The target is a YdhG-like domain-containing protein from Bacteroidota: MKTLADHYLSLQEPHKSCLLALRDIILSLDPDITHELKYGMPFFCYKGKMFCYLWIHKSYDQPYIGIVEGKHLTHPLLITEKRARMKIMLLDSDQDLPLSLIKDILYQAIQLYKDGTIAIPNKKSK

The starting design is a 65-residue minibinder: GFNSVEEIVSHYEKEIVRLWRKNGGRLTPEDKLRIKREVRYYAKSKSDYDLAIDLLMEYVDRYLN

Predicted structure:
Amino acid sequence: MKTLADHYLSLQEPHKSCLLALRDIILSLDPDITHELKYGMPFFCYKGKMFCYLWIHKSYDQPYIGIVEGKHLTHPLLITEKRARMKIMLLDSDQDLPLSLIKDILYQAIQLYKDGTIAIPNKKSK
Amino acid sequence: GFNSVEEIVSHYEKEIVRLWRKNGGRLTPEDKLRIKREVRYYAKSKSDYDLAIDLLMEYVDRYLN
Repeated sequence: MKTLADHYLSLQEPHKSCLLALRDIILSLDPDITHELKYGMPFFCYKGKMFCYLWIHKSYDQPYIGIVEGKHLTHPLLITEKRARMKIMLLDSDQDLPLSLIKDILYQAIQLYKDGTIAIPNKKSK
Repeated sequence: GFNSVEEIVSHYEKEIVRLWRKNGGRLTPEDKLRIKREVRYYAKSKSDYDLAIDLLMEYVDRYLN
């Protein structure tokens, strides 16, 4: 079974260093963020609810941040392509990360959960 | 049925791999449509359907030529 560590170790440069830096940035945003492998992808959860993930766009060969609830956000750097709910922000592995911009977008995404736009149930219906 | 989007996506990721291998490294348009219909049937809301399809399409992009 592949772990988060195995996933990151399997990546090639320059994408590997970019995704590792993005991971650290995302984990720094809020103490309630956790990180786990879901669907074969490195997901981040806010209070147990998925809010973003990291992946590599096949066609552009660029890392990106996927915003799970992207439909609720509007920003020039968030693109939809064929997605119905999620949006992505593409990043250039060969350039310094635009940290202020990344944090602004991610803070807006987390705010959807904090203000109740996206419900965070404490127990599953079963 | 399935109790969560996670269960739906996990199941159909396995089905995609099986079909991709069966078809010589390809997922046919017919199989894609069938999977979308089945996910629509199992999803408890449009929001869950949209998320499941979005996640499955991210997975499928790795297996499309």

The site on the target combines strand residues, including Met41, Phe43, Tyr53, Trp55 and Tyr64, with loops that carry Tyr39 and the stretch from Arg83 to Met86. The binder lays its third helix across this surface, while its first helix rests against target Tyr39. Every complex described here is a computed model, and every outcome is a prediction drawn from such models, not a measurement. Each mutant is compared with the baseline, the best design up to that point.

## Mutant 1: D54W, E58L, D61Q

All three swaps lie in helix 3. Binder Asp54 hydrogen-bonds to the target backbone at Ala84, Arg85 and Met86. Binder Glu58 hydrogen-bonds to target Tyr53 and Tyr64 and forms a salt bridge with Arg83, while binder Asp61 only grazes target Lys58.

The mutant ranks far lower than the starting design, and the model cannot place it reliably. Loss of the polar network is a likely cause, though the swaps cannot be judged separately.

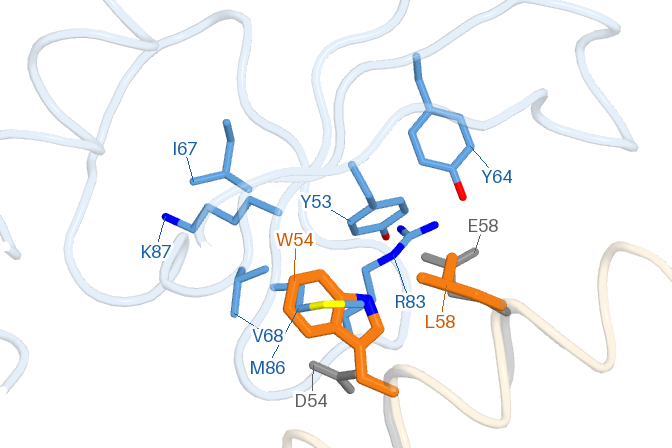
D54W and E58L are overlaid on the baseline pose, with old side chains in gray, new ones in orange, and target residues, including Tyr53, Tyr64 and Arg83, in blue. In every panel, a dashed line is a polar contact in that particular model; some don't hold up in repeat predictions, and the text doesn't count them.

## Mutant 2: D54I

Here binder Asp54 changes alone. Besides bonding to the target loop's backbone, it lies against Arg83 and Met86.

By the model, this mutant is far less likely to bind, and no dependable pose emerges. Isoleucine's side chain cannot accept hydrogen bonds, so it probably leaves the loop's NH groups without a partner.

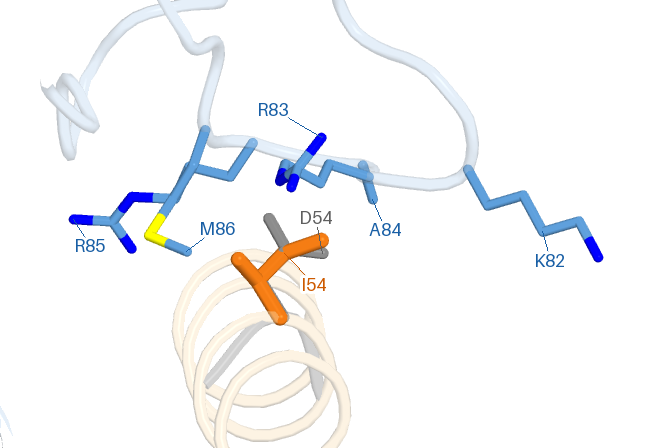
D54I is laid onto the baseline pose beside target Lys82 through Met86.

## Mutant 3: D54H, L55K, E58H

Histidines replace binder Asp54 and Glu58, which hold the target's loop and its Tyr53 and Tyr64. Lysine replaces binder Leu55, which nestles against target Tyr39, Phe43 and Met86.

The combination ranks far lower, with no convincing placement. It removes acids near target Arg83 and brings a charge to a hydrophobic patch, either of which could be costly.

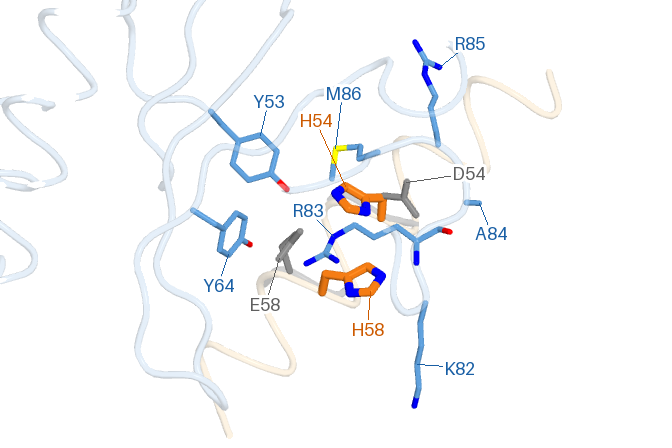
E58H and D54H are superimposed on the baseline pose near target Tyr53, Tyr64 and Arg83.

## Mutant 4: D50E

Binder Asp50, early in helix 3, touches target Ala84. The swap keeps its charge and adds one methylene group.

The mutant is far more likely to bind, by the model, and becomes the baseline. Glu50 lies against target Lys71, Ala84 and Arg85 and forms salt bridges with the lysine and arginine. Binder Arg62 gains a hydrogen bond to the backbone of target Tyr39, while binder Ser47 and Leu51 let go of target Arg85. The longer reach plausibly helps in this design by bringing the carboxylate up to the positive charges.

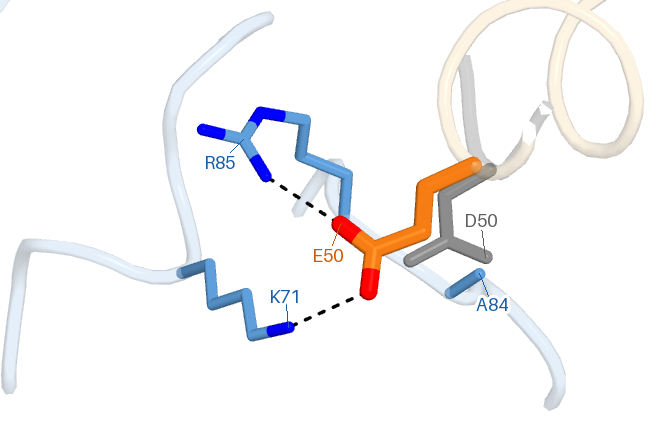
D50E is shown with target Lys71, Ala84 and Arg85.

## Mutant 5: D54L, L55W, N65E

These swaps replace the binder's loop-binding Asp54, its Leu55 beside target Tyr39, Phe43 and Met86, and its terminal Asn65, whose backbone hydrogen-bonds to target Lys58.

The result ranks far below the baseline and has no trustworthy pose. Losing the aspartate may be enough, although the bulky tryptophan could also crowd its neighbors.

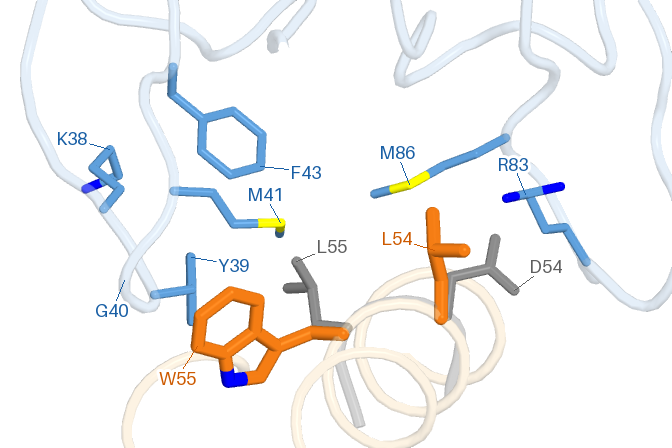
D54L and L55W are overlaid on the baseline pose near target Tyr39, Phe43, Arg83 and Met86.

## Mutant 6: D54I

Isoleucine again replaces binder Asp54 at the backbone of target Ala84 to Met86, now with Glu50 present in the binder.

The model finds this mutant far less likely to bind and cannot settle its position. The salt bridges from Glu50 apparently do not compensate for the lost hydrogen bonds.

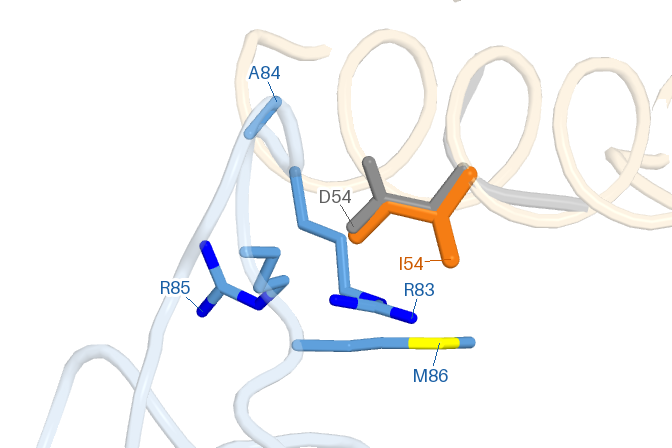
D54I is placed on the baseline pose next to target Arg83 through Met86.

## Mutant 7: D54M

Methionine, flexible and unbranched, takes the place of binder Asp54 against the same target loop.

This mutant ranks far lower and also lacks a reliable pose. That suggests isoleucine's branching is not the main problem, since neither side chain offers a carboxylate.

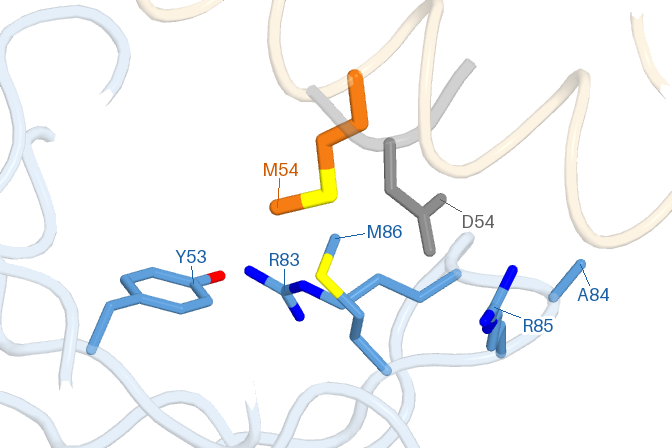
D54M appears with target Tyr53 and Arg83 through Met86.

## Mutant 8: R62V

Binder Arg62, late in helix 3, leans on target Trp55 and hydrogen-bonds to the backbone of target Tyr39.

With valine there, the design is far less likely to bind, by the model. Val62 makes no lasting contact with the target, and packing shifts elsewhere along the helix. Valine is probably too short to reach the tryptophan, and its beta-branched shape suits a helix poorly.

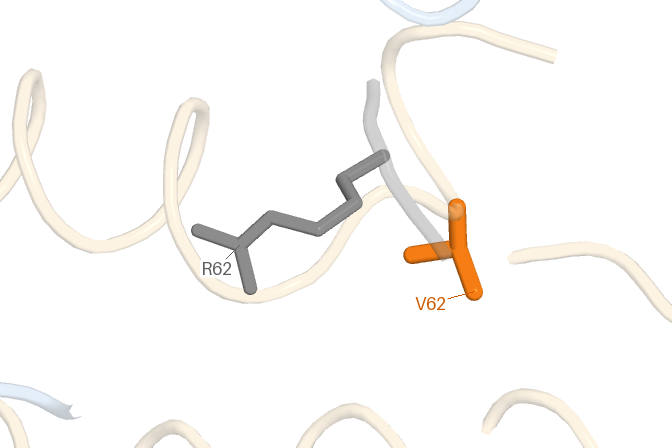
R62V is shown with the old binder laid onto the new pose and no target residue near enough to draw.

## Mutant 9: D54E

This swap lengthens binder Asp54, the partner of the backbone at target Ala84 to Met86, while preserving its charge.

The mutant ranks far lower. Glu54 still makes the backbone hydrogen bonds but no longer packs against target Ala84. Binder Glu50 loses its salt bridge to target Arg85, which pairs with binder Ser47 and Asp48 instead. The extra length seems to disturb the fit around the loop, so charge alone is not enough.

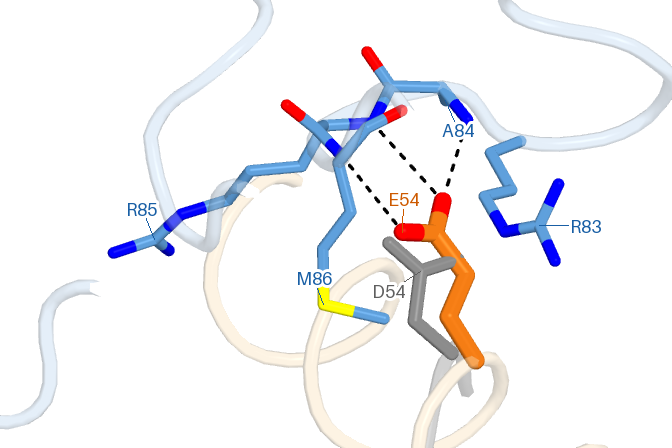
D54E is drawn beside target Arg83, Ala84, Arg85 and Met86.

## Mutant 10: E13I, I16L, Y63F

Binder Glu13 and Ile16 sit in helix 1, and Tyr63 sits near the end of helix 3. None touches the target consistently in the baseline.

The mutant ranks higher, and all three swaps pass into the new baseline. Ile13 meets target Tyr39 and Phe63 settles against target Gly40 and Trp55, while Leu16 has no regular partner. Among other shifts, binder Glu6 gains a salt bridge to target Lys38, binder Leu51 meets target Val68 and Met86, and binder Arg62 loses its bond to target Tyr39. Added nonpolar packing against aromatic rings may explain the gain, but no single swap can take the credit.

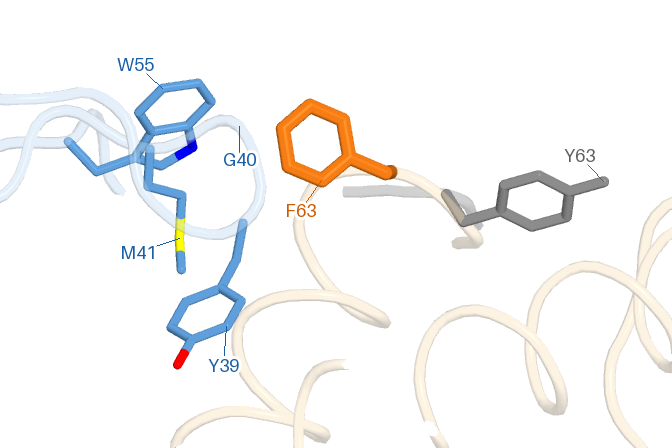
Y63F is shown with target Tyr39, Gly40, Met41 and Trp55.

## Mutant 11: L55G

Binder Leu55 now rests on target Phe43 and Met86, and glycine removes its side chain entirely.

Binding becomes far less likely, by the model. Gly55 only brushes target Met86, and binder Leu51 loses its own contact there. The swap probably leaves a hydrophobic gap and loosens the helix.

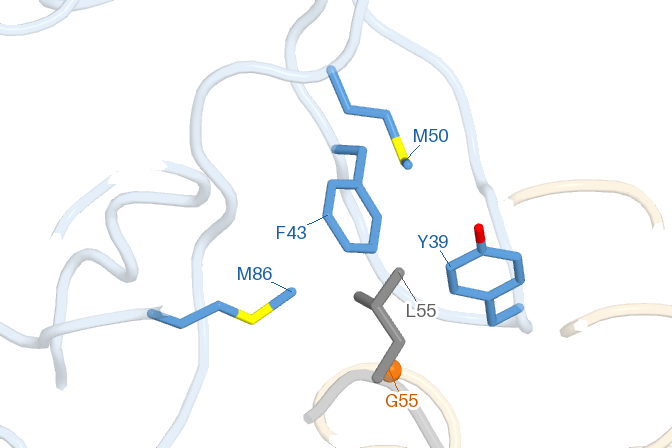
L55G appears among target Tyr39, Phe43, Met50 and Met86.

## Mutant 12: E50L

Leucine replaces binder Glu50, which forms salt bridges with target Lys71 and Arg85 and touches Ala84.

The mutant ranks lower. Leu50 keeps only the contact with Ala84, and an uncharged side chain presumably suits these basic surroundings less well.

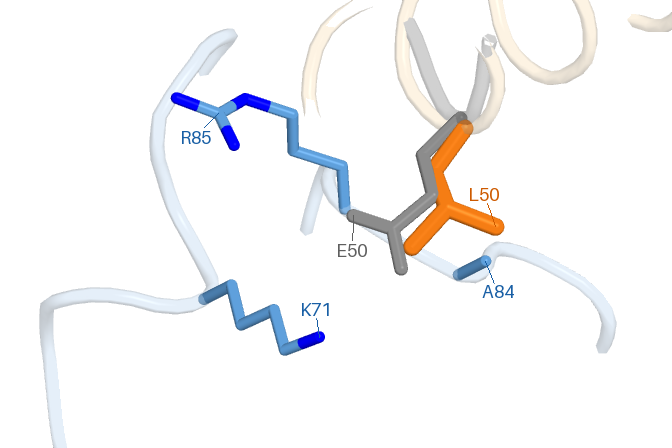
E50L is drawn with target Lys71, Ala84 and Arg85.

## Mutant 13: D54G

Glycine strips away the side chain with which binder Asp54 engages the target loop from Arg83 to Met86.

This design falls far lower in the ranking. Gly54 scarcely reaches target Met86, the hydrogen bonds are gone, and binder Leu51 parts from target Val68 and Met86. Because glycine adds no bulk, crowding alone is unlikely to explain the sensitivity of this position.

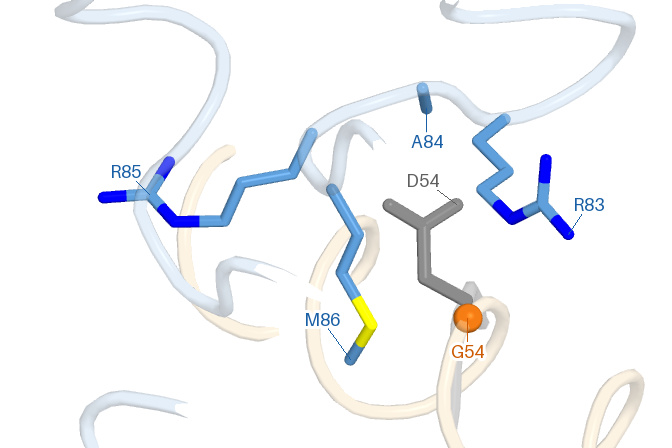
D54G is shown against target Arg83 through Met86.

## Mutant 14: E50M

Methionine offers a reach similar to that of binder Glu50, without the charge that pairs with target Lys71 and Arg85.

The model rates the mutant less likely to bind. The new side chain lies against target Lys71 and Ala84, but packing apparently cannot replace a negative charge here.

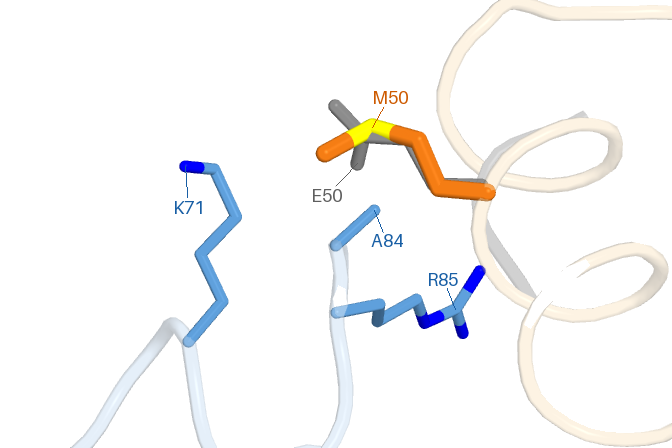
E50M appears beside target Lys71, Ala84 and Arg85.

## Mutant 15: E6Y

Binder Glu6, in helix 1, forms a salt bridge with target Lys38 and touches target Met50.

Tyrosine at this position ranks lower. It retains the methionine contact and no other contacts change, so the lost salt bridge is the likely cause.

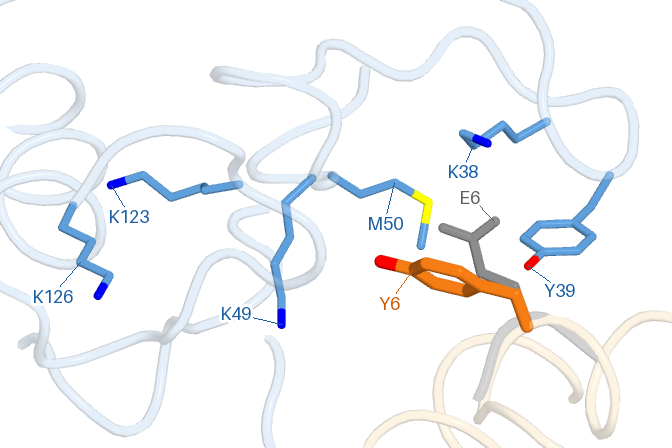
E6Y is shown with target residues including Lys38, Tyr39 and Met50.

## Mutant 16: E6L, E50S, Y59F

These swaps replace binder Glu6, paired with target Lys38; binder Glu50, paired with target Lys71 and Arg85; and binder Tyr59, which rests on target Tyr39 from helix 3.

Together they make binding far less likely, by the model. Leu6 touches target Tyr39 and Met50, Ser50 touches target Ala84, and Phe59 only skims target Tyr39. The lost salt bridges probably add up, in line with the single swaps at positions 6 and 50, though the share of Y59F is unknown.

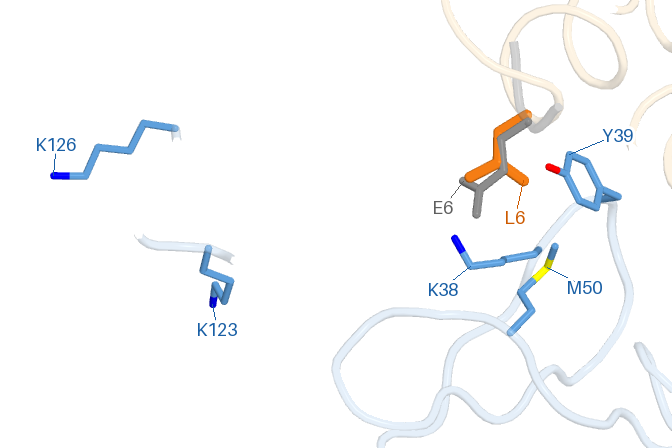
E6L is drawn with target residues including Lys38, Tyr39 and Met50.

## Mutant 17: R62N

In the current baseline, binder Arg62 lies against target Met41 and Trp55 and hydrogen-bonds to Tyr64. Asparagine is shorter and neutral, but still polar.

The mutant ranks higher and becomes the baseline. Asn62 both touches target Trp55 and hydrogen-bonds to it, while binder Glu58 shifts its packing from target Met86 to Tyr53. A compact amide may suit the indole NH, offering an interaction that valine cannot.

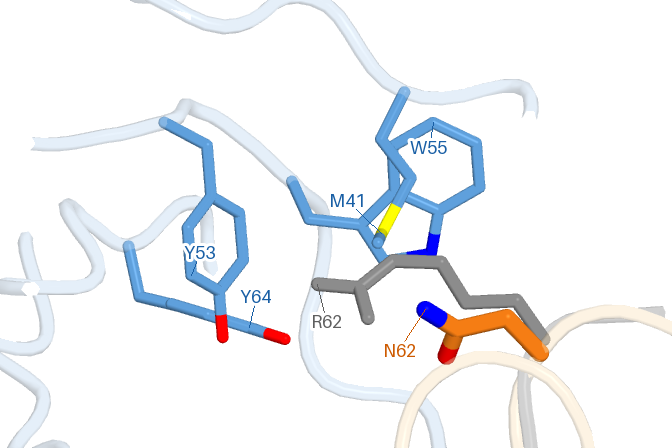
R62N appears with target Met41, Tyr53, Trp55 and Tyr64.

## Mutant 18: E50D

This swap returns binder Glu50, with its salt bridges to target Lys71 and Arg85, to the original aspartate.

The ranking is essentially unchanged, and the baseline keeps Glu50. Asp50 touches only target Ala84, while binder Ser47 and Leu51 take up contacts with target Arg85. These may compensate, but they also appear with leucine and methionine at position 50, so the retained charge probably matters. The contacts do not explain why length counts for so much in mutant 4 and so little here.

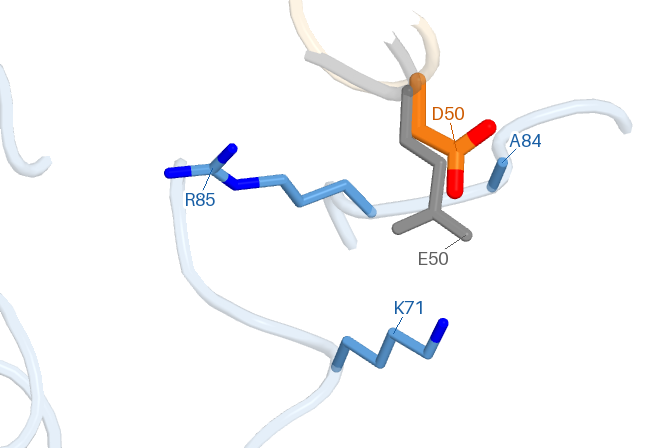
E50D is shown beside target Lys71, Ala84 and Arg85.

## The final design and what the target favors

The best design is mutant 17, which carries E13I, I16L, D50E, R62N and Y63F. It ranks far higher than the start, and its interface is modeled with confidence.

Its sequence is: GFNSVEEIVSHYIKELVRLWRKNGGRLTPEDKLRIKREVRYYAKSKSDYELAIDLLMEYVDNFLN

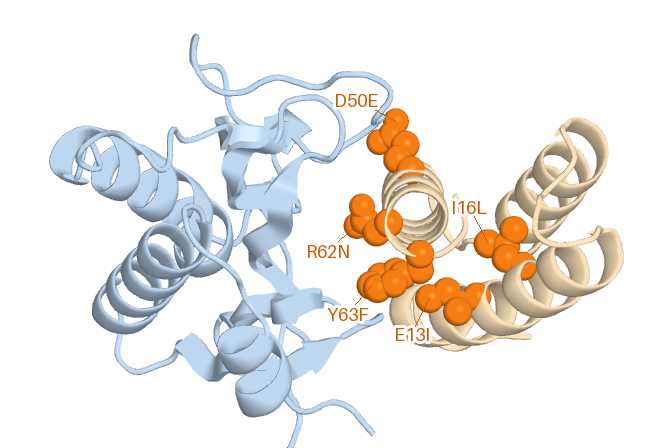
The whole final complex is shown with the target in pale blue, the binder in pale orange and the side chains that differ from the start as orange spheres.

Above all, the predictions favor aspartate at binder position 54, where a short carboxylate meets the backbone of target Ala84 to Met86. Every replacement tried ranks far lower, even glutamate. Beside it, they favor a hydrophobic side chain such as leucine at position 55, against target Phe43 and Met86. Binder Glu58 links target Tyr53, Tyr64 and Arg83 and looks worth keeping, although it is never changed alone.

Around this center, the model prefers acids facing the target's positive charges: glutamate at binder position 6 for Lys38, and glutamate at position 50 for Lys71 and Arg85, where aspartate does about as well in the final design. Near target Trp55, it prefers asparagine to arginine at position 62. Nonpolar binder Ile13 and Phe63, against target Tyr39 and Trp55 respectively, are favored as a set with Leu16. The predictions argue against removing the acids at positions 6 and 50, placing glycine at 55 or valine at 62, and altering either the length or the charge of Asp54.